The target is a DUF2521 domain-containing protein from Aeribacillus.

Target sequence: MNVITDFNERRQEKKLLTERKMLKDLPIRKLKNMIDEWFNPFFQKRFHKTAMEEECVHSAIESFLLGAAYSRFGYYGESMEQANTRCIQEEQELINNLFDNILYLARESNDDFVMESIYLTCQHFIHYWWEEGFLAGKKRYKLKL

Starting minibinder sequence: DDDFEEILDIFERAIRRIERRLDFLERSGDGSRESRRIKRRLKRILRILKRRFRRLRVVYAQE

Backbone model:
Amino acid sequence: MNVITDFNERRQEKKLLTERKMLKDLPIRKLKNMIDEWFNPFFQKRFHKTAMEEECVHSAIESFLLGAAYSRFGYYGESMEQANTRCIQEEQELINNLFDNILYLARESNDDFVMESIYLTCQHFIHYWWEEGFLAGKKRYKLKL
Amino acid sequence: DDDFEEILDIFERAIRRIERRLDFLERSGDGSRESRRIKRRLKRILRILKRRFRRLRVVYAQE
């Protein structure tokens, strides 16, 4: 057992504990209310709504944690927009993943208008939760947590 | 506490849902470019989900 392996294990444990603390800051009721308000109009069948909610929840968690991971740049003086450009590729991947899942679950139409509406909703949803994670993470970082 | 257990359940169900969709595409896919692209995307999503699920379970087990 070498010292480098021990440091890496301790760093991973600290990262996991930080993520758990960040998830305690996640307002799950607000998240679920937003999912229902923003995405429910795309769905006609009741049992698809549970799957839709679940896809949105795990996507929002990933986005929230991504925003929190980049919040240190905001603490050091960058605007939210500047910090977001550093992870724009990761955020776009989350948007694309959510879009594919929501589109599959909706199945109501291959209409370009409906597809664009779903995509824009996914884009705004992911970015909203990225910002929430960024702000919560910046607050926690400022307090030396 | 109940919220964290709910989150774990959500990830587990999402993982199973993606696995079922992949199984369906593997058994009935037509080999088209679109089908291959969807499968690639789903495999990527599944890796992200499983990684997050494992991390959340480790933290939950430590409480």
């Amino acid at each position: 057992m070498n010292v480098i392996t021990d440091f890496n294990e301790r760093r991973q444990e600290k990262k996991l504990l930080t993520e758990r603390k960040m998830l305690k800051d996640l307002p799950i009721r607000k998240l679920k209310n937003m999912i229902d308000e923003w995405f429910n109009p795309f769905f006609q069948k009741r049992f698809h709504k549970t799957a839709m909610e679940e896809e949105c929840v795990h996507s929002a968690i990933e986005s929230f944690l991504l925003g929190a991971a980049y919040s240190r740049f905001g603490y050091y003086g960058e605007s939210m927009e500047q910090a977001n450009t550093r992870c724009i590729q990761e955020e776009q991947e989350l948007i694309n993943n959510l879009f594919d899942n929501i589109l599959y679950l909706a199945r109501e139409s291959n209409d370009d208008f409906v597809m664009e509406s779903i995509y824009l909703t996914c884009q705004h949803f992911i970015h909203y939760w990225w910002e929430e994670g960024f702000l919560a993470g910046k607050k926690r970082y400022k307090l030396k947590l | 506490d109940d919220d964290f257990e709910e989150i774990l359940d959500i990830f587990e169900r999402a993982i199973r849902r993606i696995e079922r969709r992949l199984d369906f595409l593997e058994r009935s896919g037509d080999g088209s470019r679109e089908s291959r692209r969807i499968k690639r995307r789903l495999k990527r999503i599944l890796r992200i989900l499983k990684r997050r699920f494992r991390r959340l379970r480790v933290v939950y087990a430590q409480e």

Every structure and every effect on binding described here is a computed prediction, not a measurement.

The first mutant combines Arg13Asn, Arg21Tyr and Leu49Tyr. In the starting design, our baseline, Arg13 on the first helix forms a salt bridge with target Glu54, Arg21 leans on target Tyr104, and Leu49 on the second helix rests against target His58. The mutant's predicted bond with the target is far weaker than the baseline's. It has no reliable bound position, so there are no new contacts to read. Removing two positive charges near an acidic surface may hurt, but so may crowding target His58.

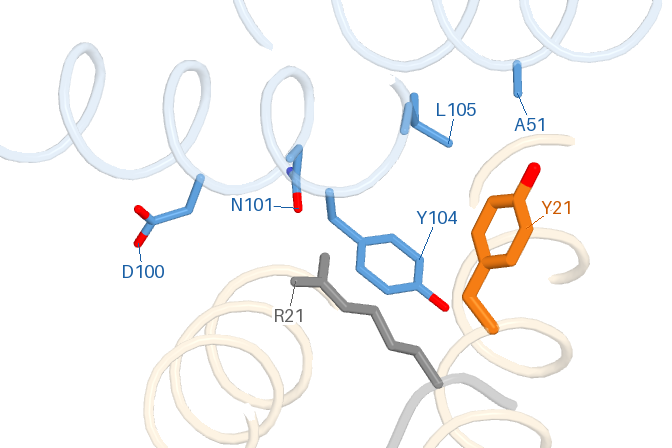
Arg21Tyr is shown near target Asn101 and Tyr104, with the old side chain gray, the new one orange and target residues blue. Only one of the repeated predictions is pictured each time, with dashes for its possible hydrogen bonds; the discussion ignores those that don't recur across predictions.

Next come Phe11Leu and Arg41Lys. Binder Phe11 lies against target His58 and Ile61, while binder Arg41 hydrogen-bonds to target Asn97 and pairs with Asp100. This mutant shows reduced binding in the prediction and is dropped. Both new side chains keep those partners, although the lysine fits less closely against target Asp100, as do binder Ile48 and Arg52 against target Glu62. These small shifts offer no clear explanation.

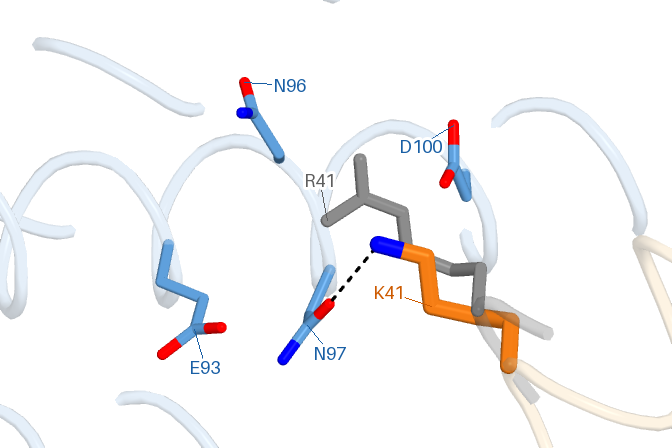
Arg41Lys is shown with target Glu93, Asn97 and Asp100.

Ile7Leu, Ile10Glu and Arg41Trp alter both helices. Binder Ile7 touches target Ile61, binder Ile10 covers target Glu54 and Val57, and Arg41 holds its salt bridge to target Asp100. Predicted affinity stands far below that of the baseline, and no trustworthy complex emerges. A glutamate beside target Glu54 would probably be repelled, and tryptophan cannot replace a charge pair, though the blame cannot be divided.

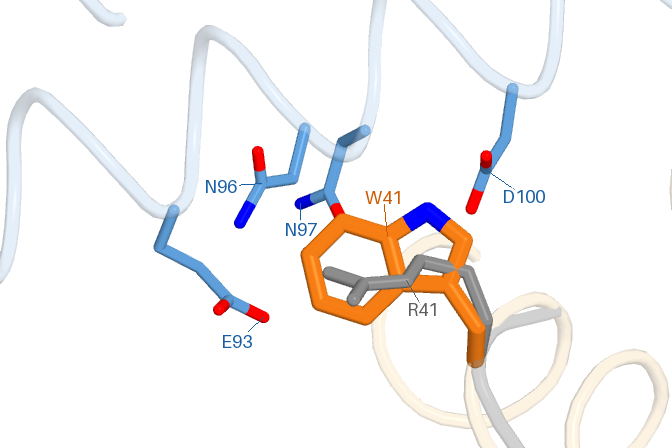
Arg41Trp, laid onto the earlier design's pose, is shown near target Asn97 and Asp100.

Arg13Asp, Arg41Lys and Tyr60Thr change the binder's partners for target Glu54 and Asp100, plus a tyrosine with no lasting target contact. The model suggests that this combination severely hinders recognition, leaving the binder's placement uncertain. I suspect the charge reversal at position 13, which puts an acid where an arginine paired with target Glu54.

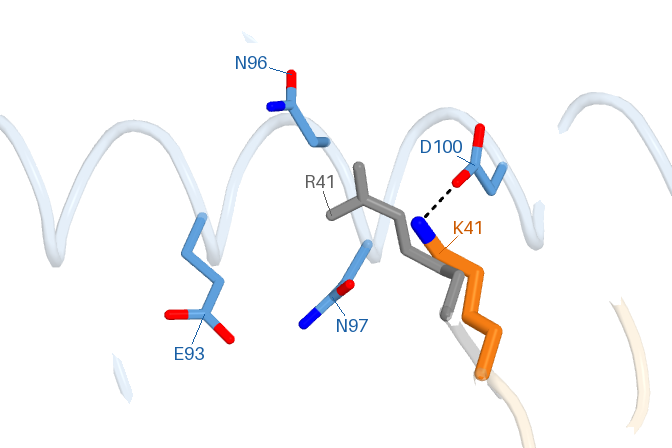
Arg41Lys appears beside target Glu93, Asn96, Asn97 and Asp100.

Ala14Leu and Ile45His sit midway along the two helices. Binder Ala14 hardly reaches target Glu55 and His58, and binder Ile45 rests on target Asn97. Applied to the baseline, the pair is predicted to favor binding, and both are carried forward. Leu14 now lies against target Glu54 and Glu55, while His45 hydrogen-bonds to target Glu55 and Asn101. Plausibly the leucine fills spare room and the histidine suits a polar patch that isoleucine could only touch. Either or both could account for the gain.

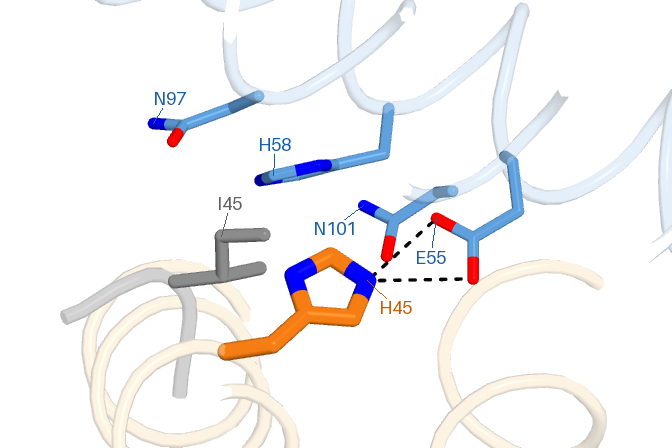
Ile45His is shown among target Glu55, His58, Asn97 and Asn101.

On that background come Ile18Thr and Arg41Lys. Binder Ile18 only grazes target Glu55, and Arg41 still pairs with target Asp100. In a word, the prediction is better, and this becomes the baseline. The replaced positions keep the same contacts, but new hydrogen bonds join binder Arg21 to target Asn101 and binder His45 to target Asn97. The benefit may therefore be indirect, through a settling of neighboring polar groups.

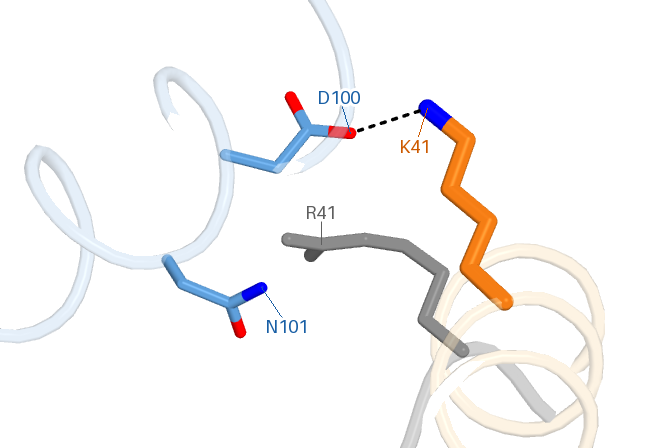
Arg41Lys is drawn with target Asp100 and Asn101.

The next mutant carries Phe4Glu, Arg21Ile and Gln62Arg. Binder Phe4 brushes target Leu23, Arg21 engages target Asn101 and Tyr104, and Gln62 hydrogen-bonds to target Arg20. The modelled association is weaker than in the baseline. Ile21 still touches target Tyr104 but cannot supply the side-chain hydrogen bond, and neither Glu4 nor Arg62 finds a steady partner on the target. Those losses probably add up, perhaps with repulsion between the new arginine and target Arg20.

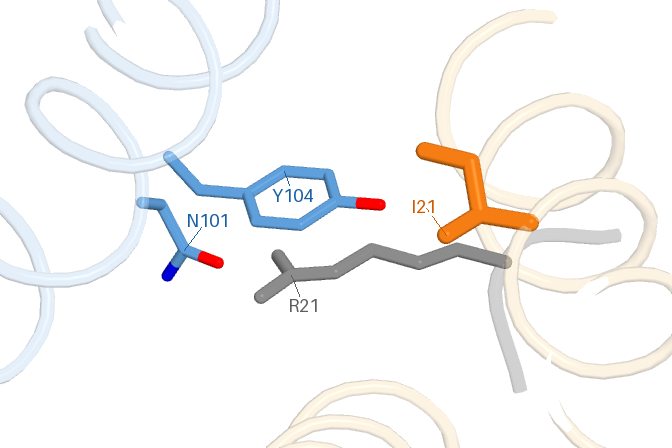
Arg21Ile is shown next to target Asn101 and Tyr104.

Ile10His and Arg17Tyr both fall on the first helix, where the isoleucine covers target Glu54 and Val57 and the arginine touches target Ala51. This mutant shows sharply reduced predicted binding. Yet it gains contacts: His10 hydrogen-bonds to target Lys32 and Glu54, and Tyr17 reaches target Leu105. The contacts do not explain the fall, although burying a polar ring against target Val57 could cost more than those bonds return.

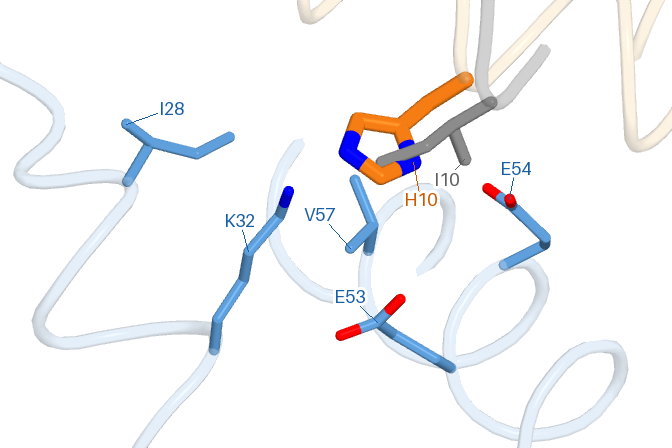
Ile10His is shown with target Lys32, Glu54 and Val57.

Asp3Lys, His45Lys and Val59Phe span the binder. Asp3 touches target Ile28, His45 hydrogen-bonds to target Glu55 and Asn97, and Val59 sits against target Arg20. Computed affinity is about level with the baseline, which stays in place. Lys3 bonds to the target backbone at Lys24 and Leu26, and Phe59 remains on target Arg20. Lys45 pairs with target Glu55 and bonds to target Asn101, while binder Arg21 loses its own bond to that asparagine. Gains and losses may be cancelling.

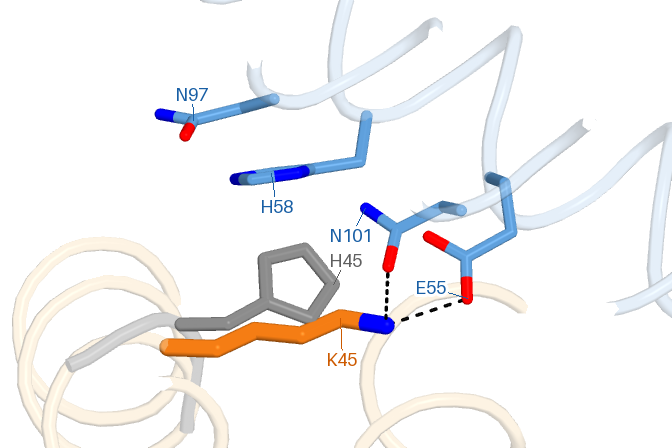
His45Lys appears among target Glu55, His58, Asn97 and Asn101.

Now Asp1Ser accompanies Asp3Lys and Val59Phe. Binder Asp1 has no regular partner, while Asp3 and Val59 touch target Ile28 and Arg20 as before. The model suggests that this set enhances recognition, and all three mutations join the baseline. Lys3 hydrogen-bonds to the backbone of target Leu23, Lys24 and Leu26, at the end of a helix, where exposed carbonyls typically welcome a positive charge. Phe59 spreads across target Leu16, Glu19 and Arg20. Since Ser1 makes no steady contact, comparison with the previous mutant hints that His45Lys offset a benefit there.

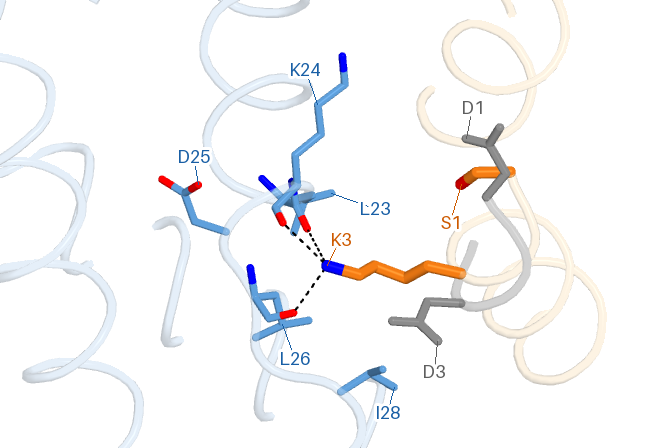
Asp3Lys and Asp1Ser are shown near target Leu23, Lys24, Leu26 and Ile28.

Glu6Ala and Ile10Leu return to the first helix. Binder Glu6 forms a salt bridge with target Lys32, and Ile10 occupies its place on target Glu54 and Val57. Introduced into the baseline, the pair is expected to disfavor binding. Leu10 keeps the same neighbors, whereas Ala6 loses touch with the target. The missing salt bridge is the simplest explanation, though leucine's different branching may also matter.

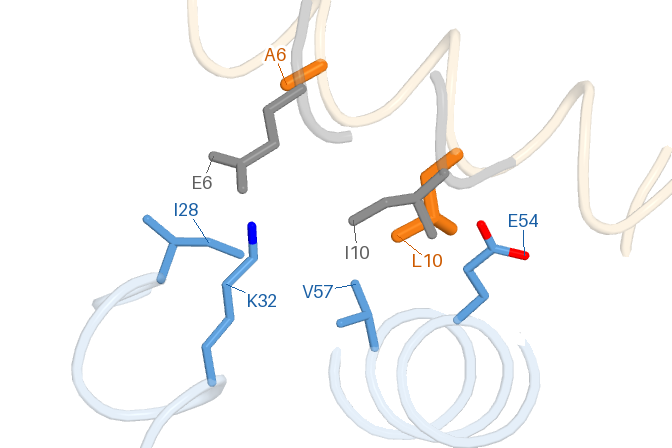
Ile10Leu and Glu6Ala are drawn with target Ile28, Lys32, Glu54 and Val57.

Phe4Leu, Phe11Leu and Ile48Val each substitute a smaller hydrophobic side chain. Binder Phe4 lies on target Leu23 and Lys24, Phe11 on target His58 and Ile61, and Ile48 just skims target His58 and Glu62. My one-word summary of the prediction is neutral, so the baseline is retained. Leu4 shifts to target Arg20, Leu11 keeps target His58 but not Ile61, and Val48 remains peripheral. These positions seem to tolerate some trimming.

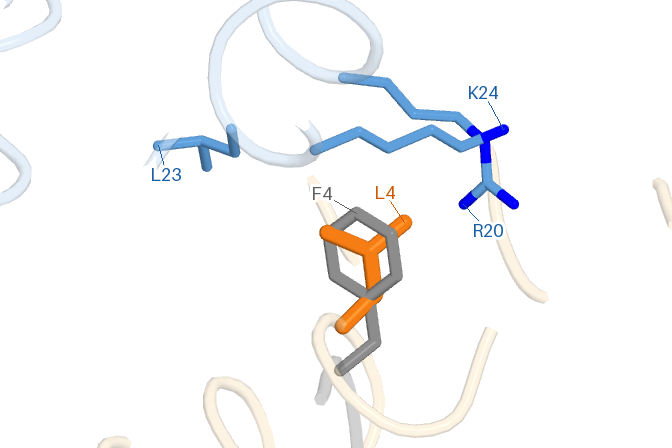
Phe4Leu is shown beside target Arg20, Leu23 and Lys24.

Leu42Thr, His45Lys and Arg55Glu all lie on the second helix. Binder Leu42 scarcely meets target Asn101, His45 bonds to target Glu55 and Asn97, and Arg55 pairs with target Glu19 while lying on Leu16, close to Lys15. The predicted interaction is much weaker than the baseline's. The binder's new glutamate keeps target Leu16 but forfeits the salt bridge, and Thr42 makes no steady contact. Lys45 again bonds to target Asn101 as binder Arg21 lets go. Repulsion from target Glu19 is a likely contributor, possibly compounded by that exchange.

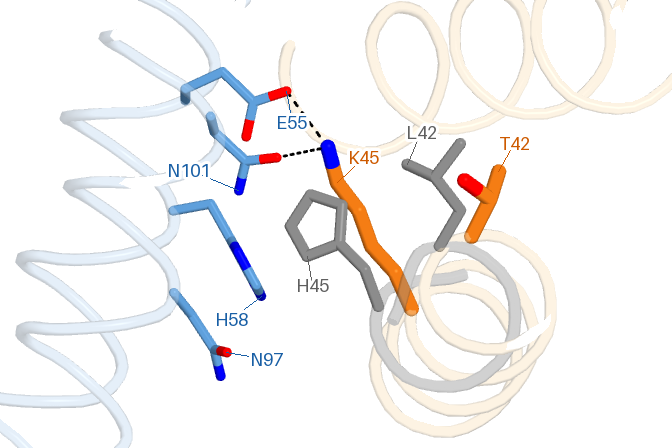
His45Lys and Leu42Thr are shown with target Glu55, Asn97 and Asn101.

Another mutant brings together Leu14Tyr, Arg55Lys and Glu63Lys. Binder Leu14 nestles among target Glu54, Glu55 and His58, while binder Arg55 and Glu63 pair with target Glu19 and Arg20, respectively. It shows greatly reduced binding in the model, with no dependable docked arrangement. Tyrosine may be too bulky at position 14, and a lysine at 63 would face a like charge, but both ideas are conjecture.

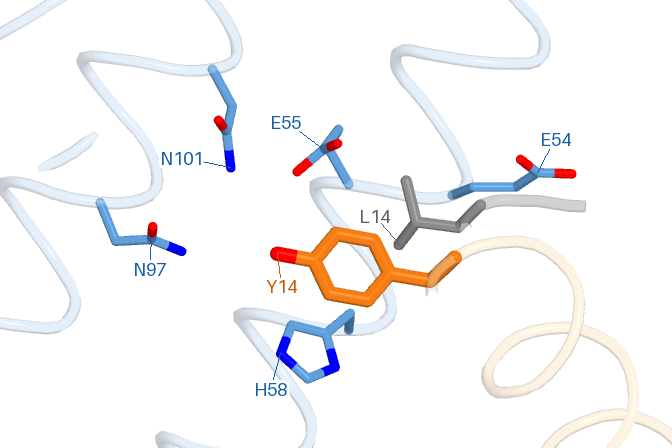
Leu14Tyr appears near target Glu54, Glu55 and His58.

With Arg17Tyr, Arg55Tyr and Phe59Ile, both helices change. Binder Arg17 touches target Ala51 and pairs with Glu54, binder Arg55 pairs with target Glu19, and Phe59 covers target Leu16, Glu19 and Arg20. Expected affinity falls below that of the baseline. The tyrosines preserve packing but give up both salt bridges, and Ile59 reaches only target Arg20. Lost charge pairing and reduced coverage could each contribute.

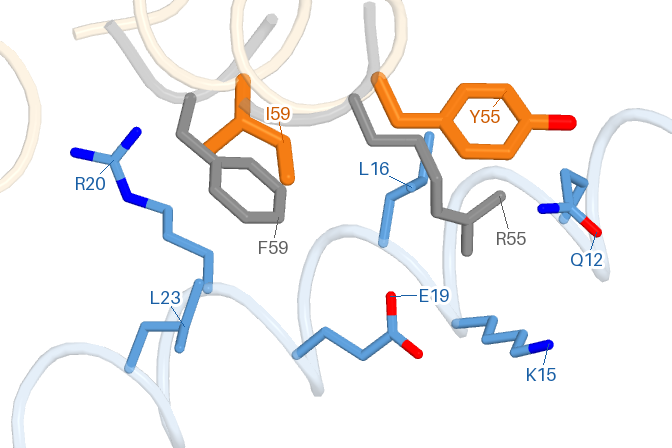
Phe59Ile and Arg55Tyr are drawn with target Lys15, Leu16, Glu19 and Arg20.

Phe11Leu is then combined with Leu56Thr and Gln62Met. Binder Phe11 contacts target His58 and Ile61, while Leu56 and Gln62 make only glancing contact with target Leu23 and Arg20. On this baseline the combination is predicted to favor binding, and it is kept. Met62 lies against target Leu17 and Arg20, Leu11 holds target His58, and Thr56 stays marginal. Because Phe11Leu also appears in a worse and a neutral mutant, the methionine's added packing is the most attractive explanation, although no mutant isolates it.

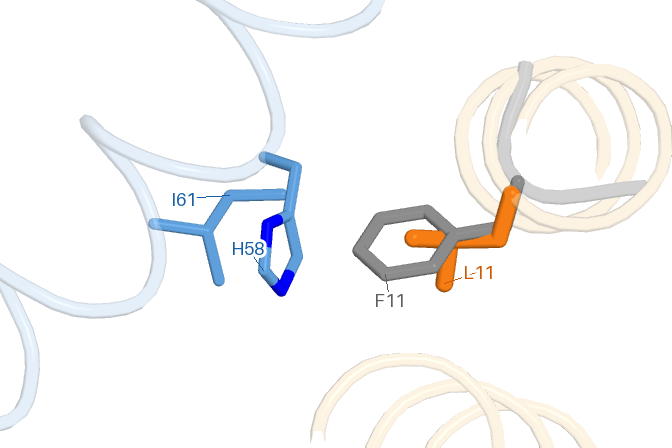
Phe11Leu is shown against target His58 and Ile61.

That mutant is the best design overall, with a confidently modelled interface and far better predicted binding than the start. It carries Asp1Ser, Asp3Lys, Phe11Leu, Ala14Leu, Ile18Thr, Arg41Lys, Ile45His, Leu56Thr, Val59Phe and Gln62Met.

Final sequence: SDKFEEILDILERLIRRTERRLDFLERSGDGSRESRRIKRKLKRHLRILKRRFRRTRVFYAME

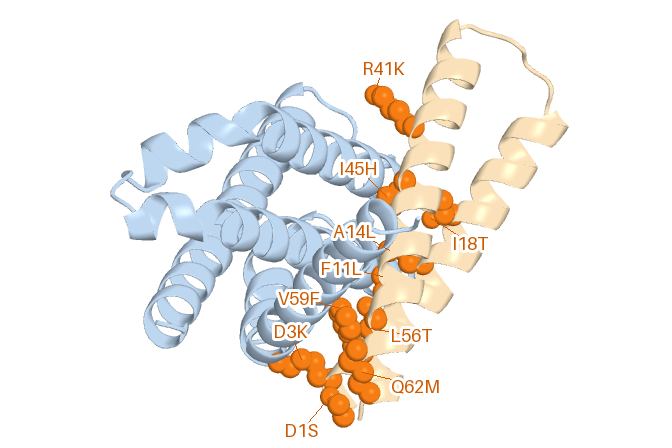
The whole final complex is shown with the target pale blue, the binder pale orange and side chains that differ from the start as orange spheres.

For this target, the predictions favor two helices that present a nonpolar strip bordered by matched charges, with the caveat that every mutation was judged in company. Binder Ile7, Ile10, Leu11, Leu14 and Leu49 cover the target helix from Glu54 to Ile61, where medium-sized aliphatic side chains do well. Binder Phe4, Phe59 and Met62 cover the target stretch from Leu16 to Lys24, which appears to reward nonpolar side chains with some reach.

Around that strip, the favored design sets binder Arg13 and Arg17 against target Glu54, Lys41 against target Asp100, Arg52 against target Glu19 and Glu62, and Arg55 against target Glu19. Binder Glu6 and Glu63 answer target Lys32 and Arg20. Hydrogen bonds complete the fit, from binder Lys3 to the target backbone and from binder His45 and Arg21 to the patch of target Glu55, Asn97 and Asn101.

The predictions argue against removing or reversing those charges and, more tentatively, against a polar residue at binder position 10, a bulky aromatic at 14, or tyrosine in place of the interface arginines.